Binder variants against carbonic anhydrase

The target is carbonic anhydrase from Candidatus Thorarchaeota.

Target sequence: MAYVSPQATIMGEVDILAGASIWPGAVIRGDQASVRIGENTCVQDSVVIHAHNENNPAIIGNDVIISTATAIHGVYVGDSVYIGEGCVVFDGATLGEGVSLAPGSIVPPNIVIPPRTQNSGAPAAQIREISREEIEKHTIRVETITQTFMKLKRWQHST

Starting binder sequence: SLARERRSDRYTIHVELEPSDDPDAFSFRVSIYPPGLSPRSGPGVLPLHSGRIRIRTVPDEELDELFDALLPNAERVAEIALAERQ

Computed backbone of the complex, before any changes:
């Protein structure tokens, strides 16, 4: 079951898969190139996803966490990726599965970040590899974040 | 039933559920028209903006709740579409 906040803005050609959540203030623009949000992916508060180059759709994988205030252009994001708060990912970039971006990281255009690496900085640079155990914890984190968000939403609407 | 409209003196919002080739997905067309116009105004009437939002859900999830979320969304889309045309 996908959830879309009434305070989110979704424009253009957008495909939202099962279990995905689009949080308040998020902006998803697929009006020049399409945007696809994979299963269980969390697009948190005030995230902007804007595929503004018709040659670069935004394709976001499954079990991705895109943290508050991050800006994402037309990029490919693999499964189980964590993107910290306030990141910028420019057109044509590829984030391999299991990548982690520390808060405030900037990924330049057309850069390929290898799978299962932790990256930081402006421009983002690999600081270490990510273990299988960390990927397993990420999947649980996705479930926990989504369930916690849904409980808070339900509490806000109860009598 | 399968469409909702909201009119103002600046635009008409039309949100329509379209057929989907995926039984587990709702496909909505969100269209923004000039004031007083709609899809029923004729084949020569073009929207200021049209987009398709596809949401894959489980069966039995509330279609009315999706429409309720999409109408305020479409109002924000209308403001963006109008602003960018100038």
């Amino acid at each position: 079951m996908a959830y879309v906040s009434p305070q989110a803005t979704i424009m253009g050609e957008v495909d939202i898969l099962a279990g995905a959540s689009i949080w308040p203030g998020a902006v998803i623009r697929g009006d020049q190139a399409s945007v696809r949000i994979g299963e269980n992916t969390c697009v948190q508060d005030s995230v902007v996803i804007h595929a503004h180059n018709e040659n670069n759709p935004a394709i976001i994988g499954n079990d991705v966490i895109i943290s508050t205030a991050t800006a994402i252009h037309g990029v490919y994001v693999g499964d189980s990726v964590y993107i910290g708060e306030g990141c910028v990912v420019f057109d044509g970039a590829t984030l391999g599965e299991g990548v982690s971006l520390a808060p405030g990281s900037i990924v330049p255009p057309n850069i390929v970040i290898p799978p299962r690496t932790q990256n930081s900085g402006a421009p983002a640079a690999q600081i270490r590899e990510i273990s299988r155990e960390e990927i397993e914890k990420h999947t649980i984190r996705v479930e926990t974040i989504t369930q916690t968000f849904m409980k808070l939403k339900r509490w806000q609407h109860s009598t | 039933s399968l469409a909702r409209e909201r009119r103002s003196d600046r635009y008409t919002i039309h949100v329509e559920l379209e057929p989907s080739d995926d039984p587990d997905a709702f496909s909505f067309r969100v269209s923004i028209y000039p004031p007083g116009l709609s899809p029923r105004s004729g084949p020569g009437v073009l929207p200021l903006h049209s987009g398709r939002i596809r949401i894959r859900t489980v069966p039995d999830e509330e279609l009315d709740e999706l429409f309720d979320a999409l109408l305020p969304n479409a109002e924000r889309v209308a403001e963006i579409a109008l602003a960018e045309r100038q």

All structures and effects on binding here are computed predictions, which only experiments could confirm.

What does Glu84→Arg do on the binder's helix? It is expected to hurt, so the starting design remains the template for further swaps. Glu84 forms a salt bridge with target Arg29 while sitting near the like charge of target Asp31. Arginine reverses this arrangement, and the result suggests that pairing with Arg29 matters more.

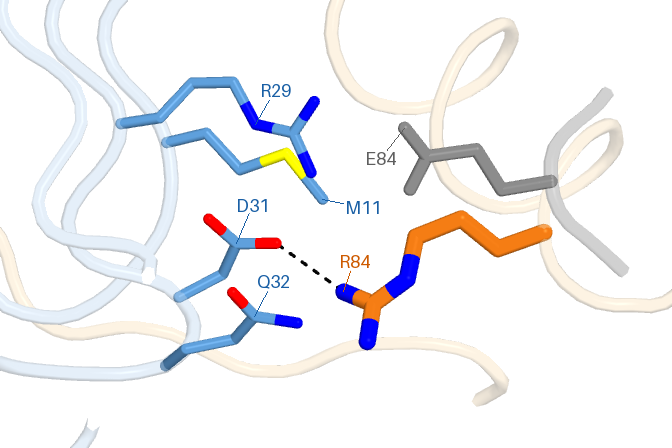
Glu84→Arg, with the old side chain in gray, the new one in orange, and target Met11, Arg29, Asp31 and Gln32 in blue. Here and below, any dashes link polar atoms that lie close in one sampled model; the text counts only contacts that most of the models share.

How does Arg56→Phe fare on the binder's fourth strand? The variant is a far better predicted binder and becomes the template. Both residues share a backbone hydrogen bond with target Ile16 and rest against Leu17, but phenylalanine also reaches Asp15. Its ring probably suits the nonpolar leucine better. Elsewhere, binder Ala69 gains contact with target Pro6, while binder Ile55 eases away from Ile16.

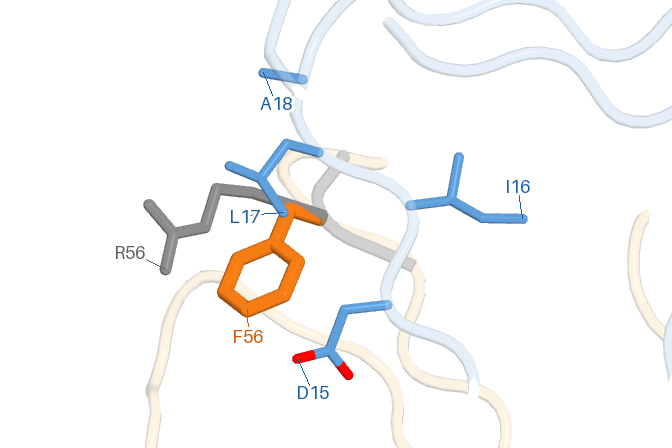
Arg56→Phe beside target Asp15, Ile16, Leu17 and Ala18.

What about Ile53→Ala on the same strand? This design is expected to be a much weaker binder and is set aside. Isoleucine nestles against target Ile10, whereas alanine only grazes Ile10 and Val14. Lost hydrophobic packing is the likely cause, and a new hydrogen bond from binder Asn73 to the backbone of target Ala8 does not make up for it.

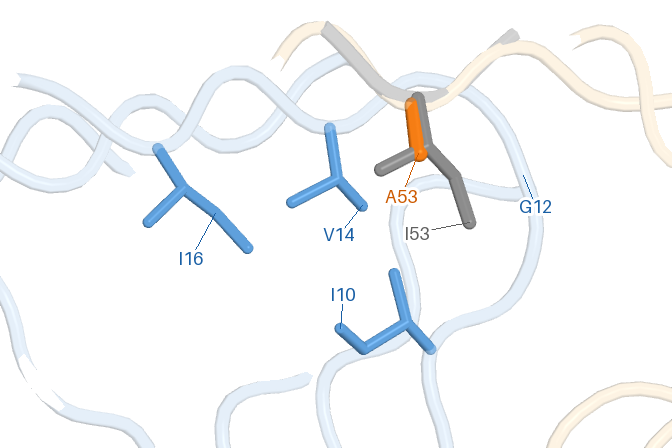
Ile53→Ala among target Ile10, Gly12, Val14 and Ile16.

What follows from Phe56→Asp? It gives a poorer predicted binder, so phenylalanine stays. Aspartate keeps the backbone bond to target Ile16 and touches Leu17 and Ala18, but loses contact with Asp15. Binder Arg54 also loses its salt bridge to Asp15. A negative charge plausibly fits this acidic and nonpolar patch less well than a ring.

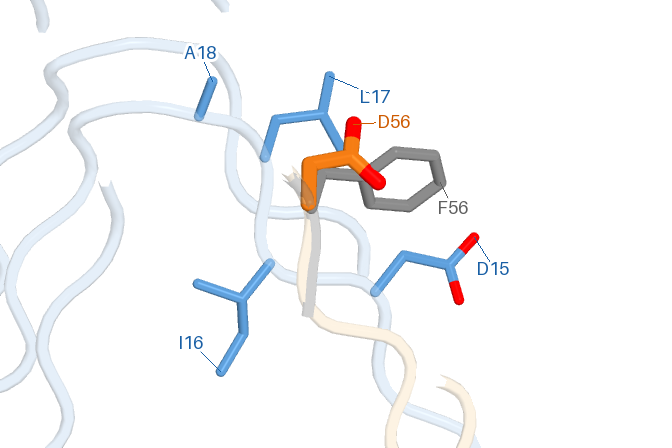
Phe56→Asp beside target Asp15, Ile16, Leu17 and Ala18.

How does Arg29→Val play out on the binder's third strand? The variant is less likely to bind, by the model, and is dropped. Binder Arg29 forms a salt bridge with target Glu13, while valine makes no lasting contact, and binder Arg52 loses its own bridge to Glu13 too. Positive charge here may be useful, though the contacts cannot show that the bridges themselves are responsible.

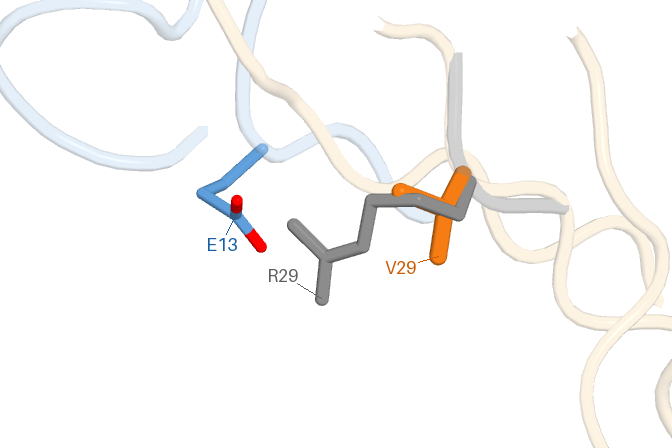
Binder Arg29→Val near target Glu13.

What does Ser31→Ala do further along that strand? Predicted binding is about the same, and the template keeps serine. Neither residue makes a sustained contact with the target, which probably explains the indifference.

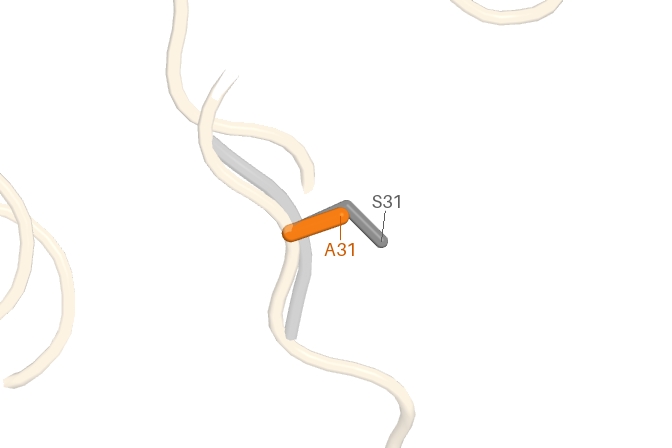
Ser31→Ala, with no target residue close enough to draw.

How does Arg52→Asn fare on the fourth strand? It is expected to make little difference, so arginine stays. Asparagine gives up the salt bridge to target Glu13 but preserves the backbone hydrogen bonds with Gly12, Glu13 and Val14. This position seems to work mainly through its backbone.

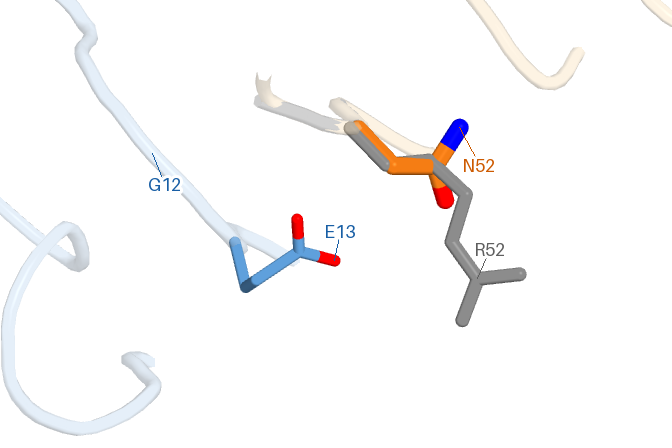
Arg52→Asn next to target Gly12 and Glu13.

What happens with Thr57→Gly, in the loop after that strand? The swap is expected to help and joins Phe56 in the template. Threonine lies against target Ala18, whereas glycine only brushes Met1, Ala2 and Ala18. These light contacts do not explain the gain; glycine may let the loop adopt a more comfortable shape.

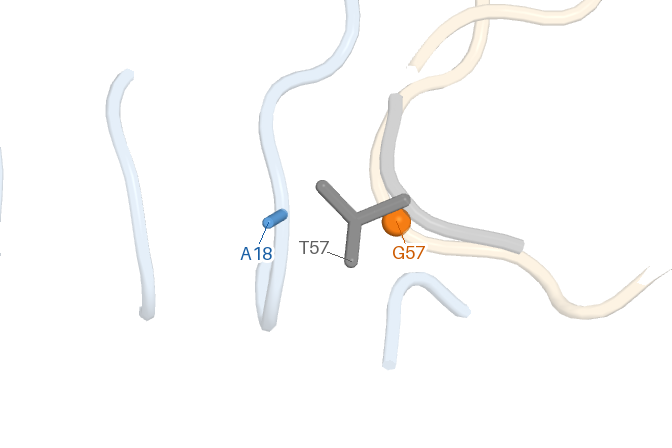
Thr57→Gly next to target Ala18.

What about Gly51→Met on the fourth strand? The result is a far poorer predicted binder, and glycine is retained. Glycine skims target Gly12 and Glu13, while methionine presses against Met11 and Gly12. Meanwhile, binder Arg52 loses its backbone bond with Gly12, and binder Arg29 its salt bridge with Glu13. The added bulk probably pries the paired backbones apart.

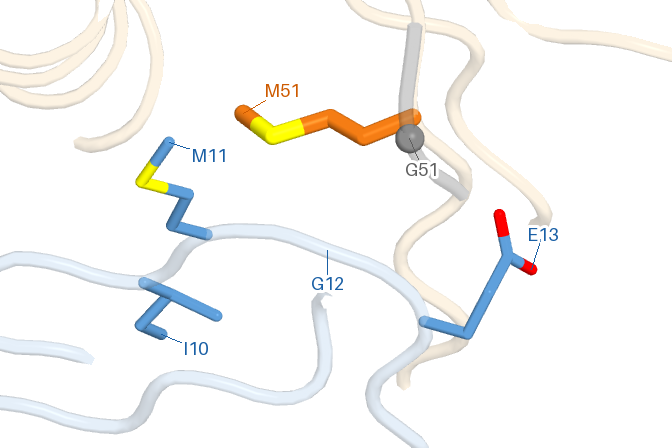
Gly51→Met alongside target Ile10, Met11, Gly12 and Glu13.

What does Arg54→Tyr do on the same strand? It is expected to hurt and is not carried forward. Tyrosine keeps the backbone bonds with target Val14 and Ile16 and still touches Asp15. However, the salt bridge to Asp15 disappears, as does binder Phe56's contact with that residue. Removing a positive charge beside an acid may account for the cost.

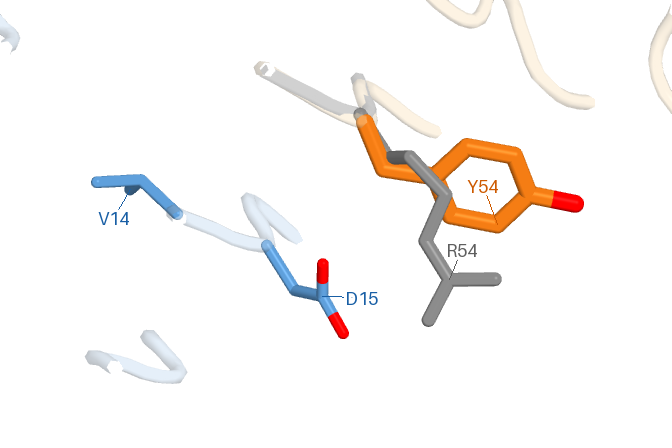
Arg54→Tyr beside target Val14 and Asp15.

How does Arg54→Lys compare with the template? It is about as likely to bind, by the model, so arginine remains. Lysine keeps and loses the same contacts as tyrosine, so these cannot explain why the two rounds differ. Positive charge near target Asp15 may be enough, even without a steady salt bridge.

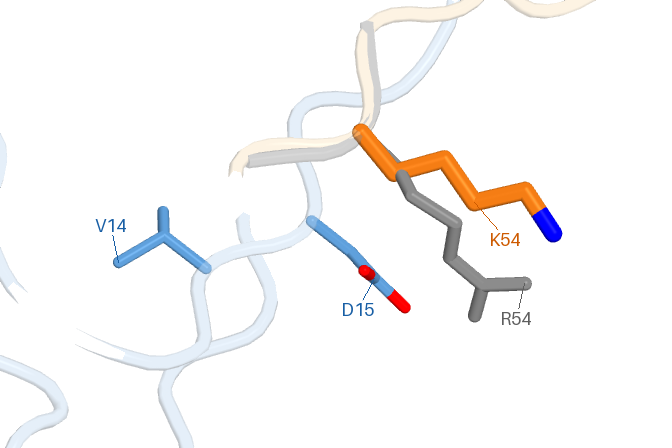
Arg54→Lys beside target Val14 and Asp15.

And what of Arg54→Trp? This variant is expected to be a weaker binder and is set aside. The backbone bonds and contact with target Asp15 persist, while the salt bridge and Phe56's contact with Asp15 again vanish. A new backbone bond between binder Gly57 and target Ala2 does not rescue it. Together, these rounds suggest that position 54 prefers a flexible cation to an aromatic ring.

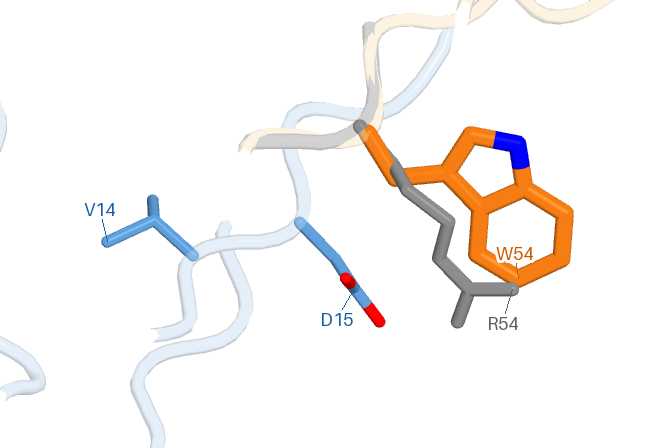
Arg54→Trp beside target Val14 and Asp15.

What follows from Arg52→Lys? It gives a comparable predicted binder, leaving the template unchanged. The backbone bonds to target Gly12, Glu13 and Val14 survive, but neither this residue nor binder Arg29 now forms a salt bridge with Glu13. Those bridges therefore look dispensable, and their loss alone does not explain the Arg29→Val result.

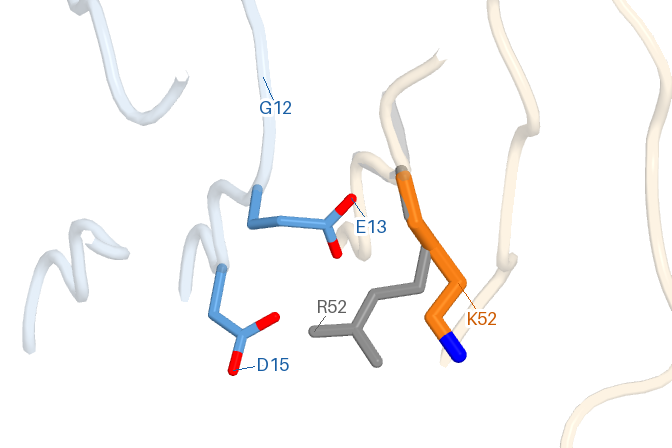
Arg52→Lys near target Gly12, Glu13 and Asp15.

How does Ile55→Tyr fare on the fourth strand? It is expected neither to help nor to hurt, and isoleucine stays. In the template, Ile55 makes only glancing contact with target Ala2, Val4 and Ile16, whereas tyrosine settles against Val4 and Ile16. There appears to be room for a ring, though filling it brings no clear benefit.

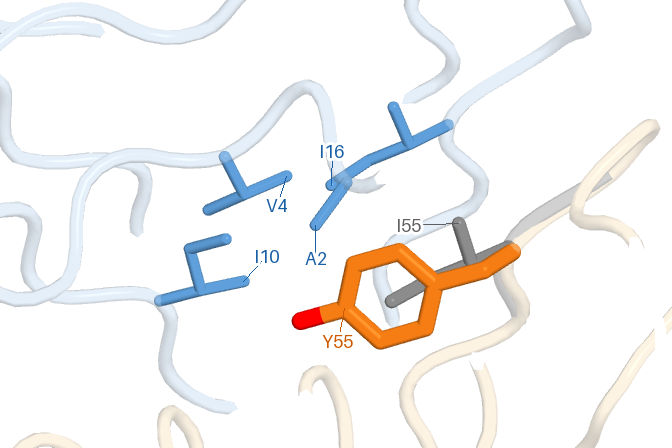
Ile55→Tyr among target Ala2, Val4, Ile10 and Ile16.

What does Gly57→Arg do in the loop? The design is less likely to bind, by the model, so glycine remains. Arginine replaces glycine's faint contacts with firmer packing against target Ala18, as threonine had. Both trail glycine, which suggests that backbone freedom or small size counts for more than this contact.

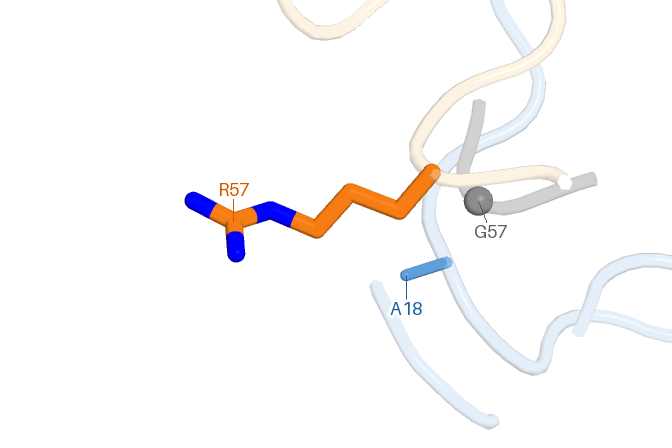
Gly57→Arg next to target Ala18.

What about Glu84→Trp on the helix? It yields a poorer predicted binder and is dropped. Tryptophan removes the like charge near target Asp31, but forfeits the salt bridge to target Arg29 and finds no stable contact instead. As with arginine at this position, losing that pairing is the likely cost.

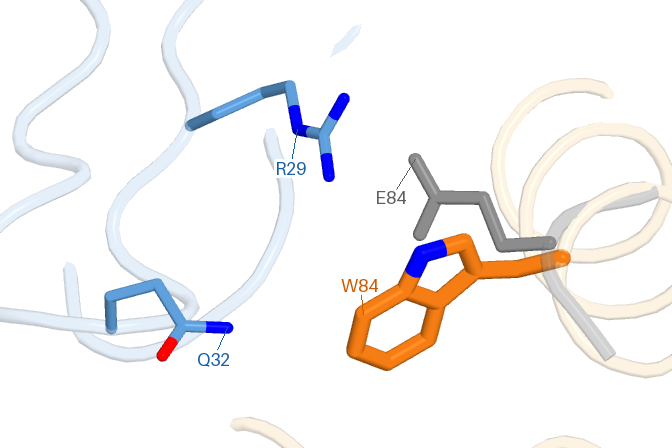
Glu84→Trp near target Arg29 and Gln32.

How does Asn73→Ser play out, earlier in the helix? The variant is expected to be a stronger binder and becomes the template. Serine keeps the hydrogen bond to the backbone of target Ile10 while shedding asparagine's packing against Thr9 and Ile10. Binder Ala69 gains contact with target Val4, so the smaller side chain may let the helix seat more snugly.

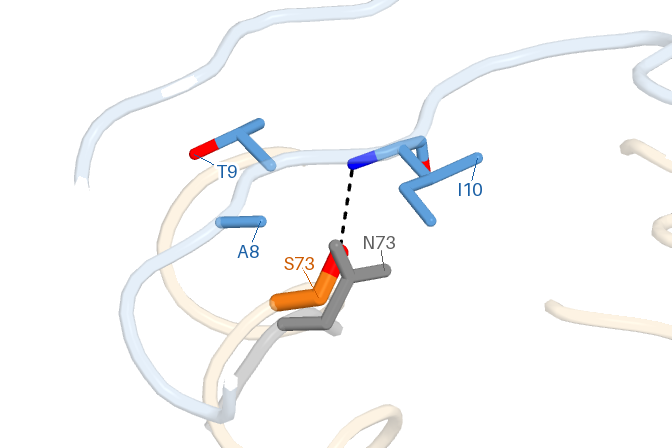
Asn73→Ser alongside target Ala8, Thr9 and Ile10.

The best design in the series carries Arg56→Phe/Thr57→Gly/Asn73→Ser. It is a far better predicted binder than the start, and its interface is modelled with confidence.

Its sequence: SLARERRSDRYTIHVELEPSDDPDAFSFRVSIYPPGLSPRSGPGVLPLHSGRIRIFGVPDEELDELFDALLPSAERVAEIALAERQ

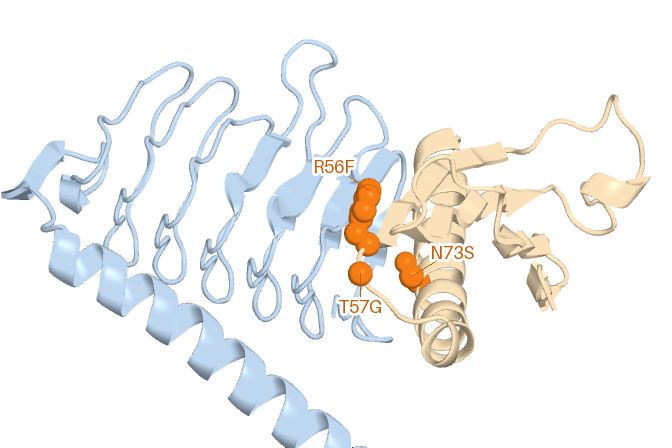
The whole final complex, with the target in pale blue, the binder in pale orange, and the side chains that differ from the start as orange spheres.

For this target, the predictions favor a binder strand whose positions 52, 54 and 56 pair backbone to backbone with target Gly12, Val14 and Ile16. Along that strand they favor glycine at 51, a substantial hydrophobic side chain at 53 against target Ile10, a positive charge at 54 near target Asp15, and phenylalanine at 56 over target Leu17. Beyond it they favor glycine at 57, a small hydrogen-bonding residue at 73, glutamate at 84 facing target Arg29, and arginine at 29 near target Glu13.

In the modelled complex, binder His49, Val77 and Ile80 also gather around target Met11, and binder Arg76 hydrogen bonds to target Pro6, Ala8 and Thr9, though no round tests these positions. Binder positions 31, 52 and 55 tolerate the swaps tried. The changes to avoid, by the model, are above all bulk at 51 and trimming at 53, followed by aromatic rings at 54, aspartate at 56, threonine or arginine at 57, valine at 29 and loss of the acid at 84.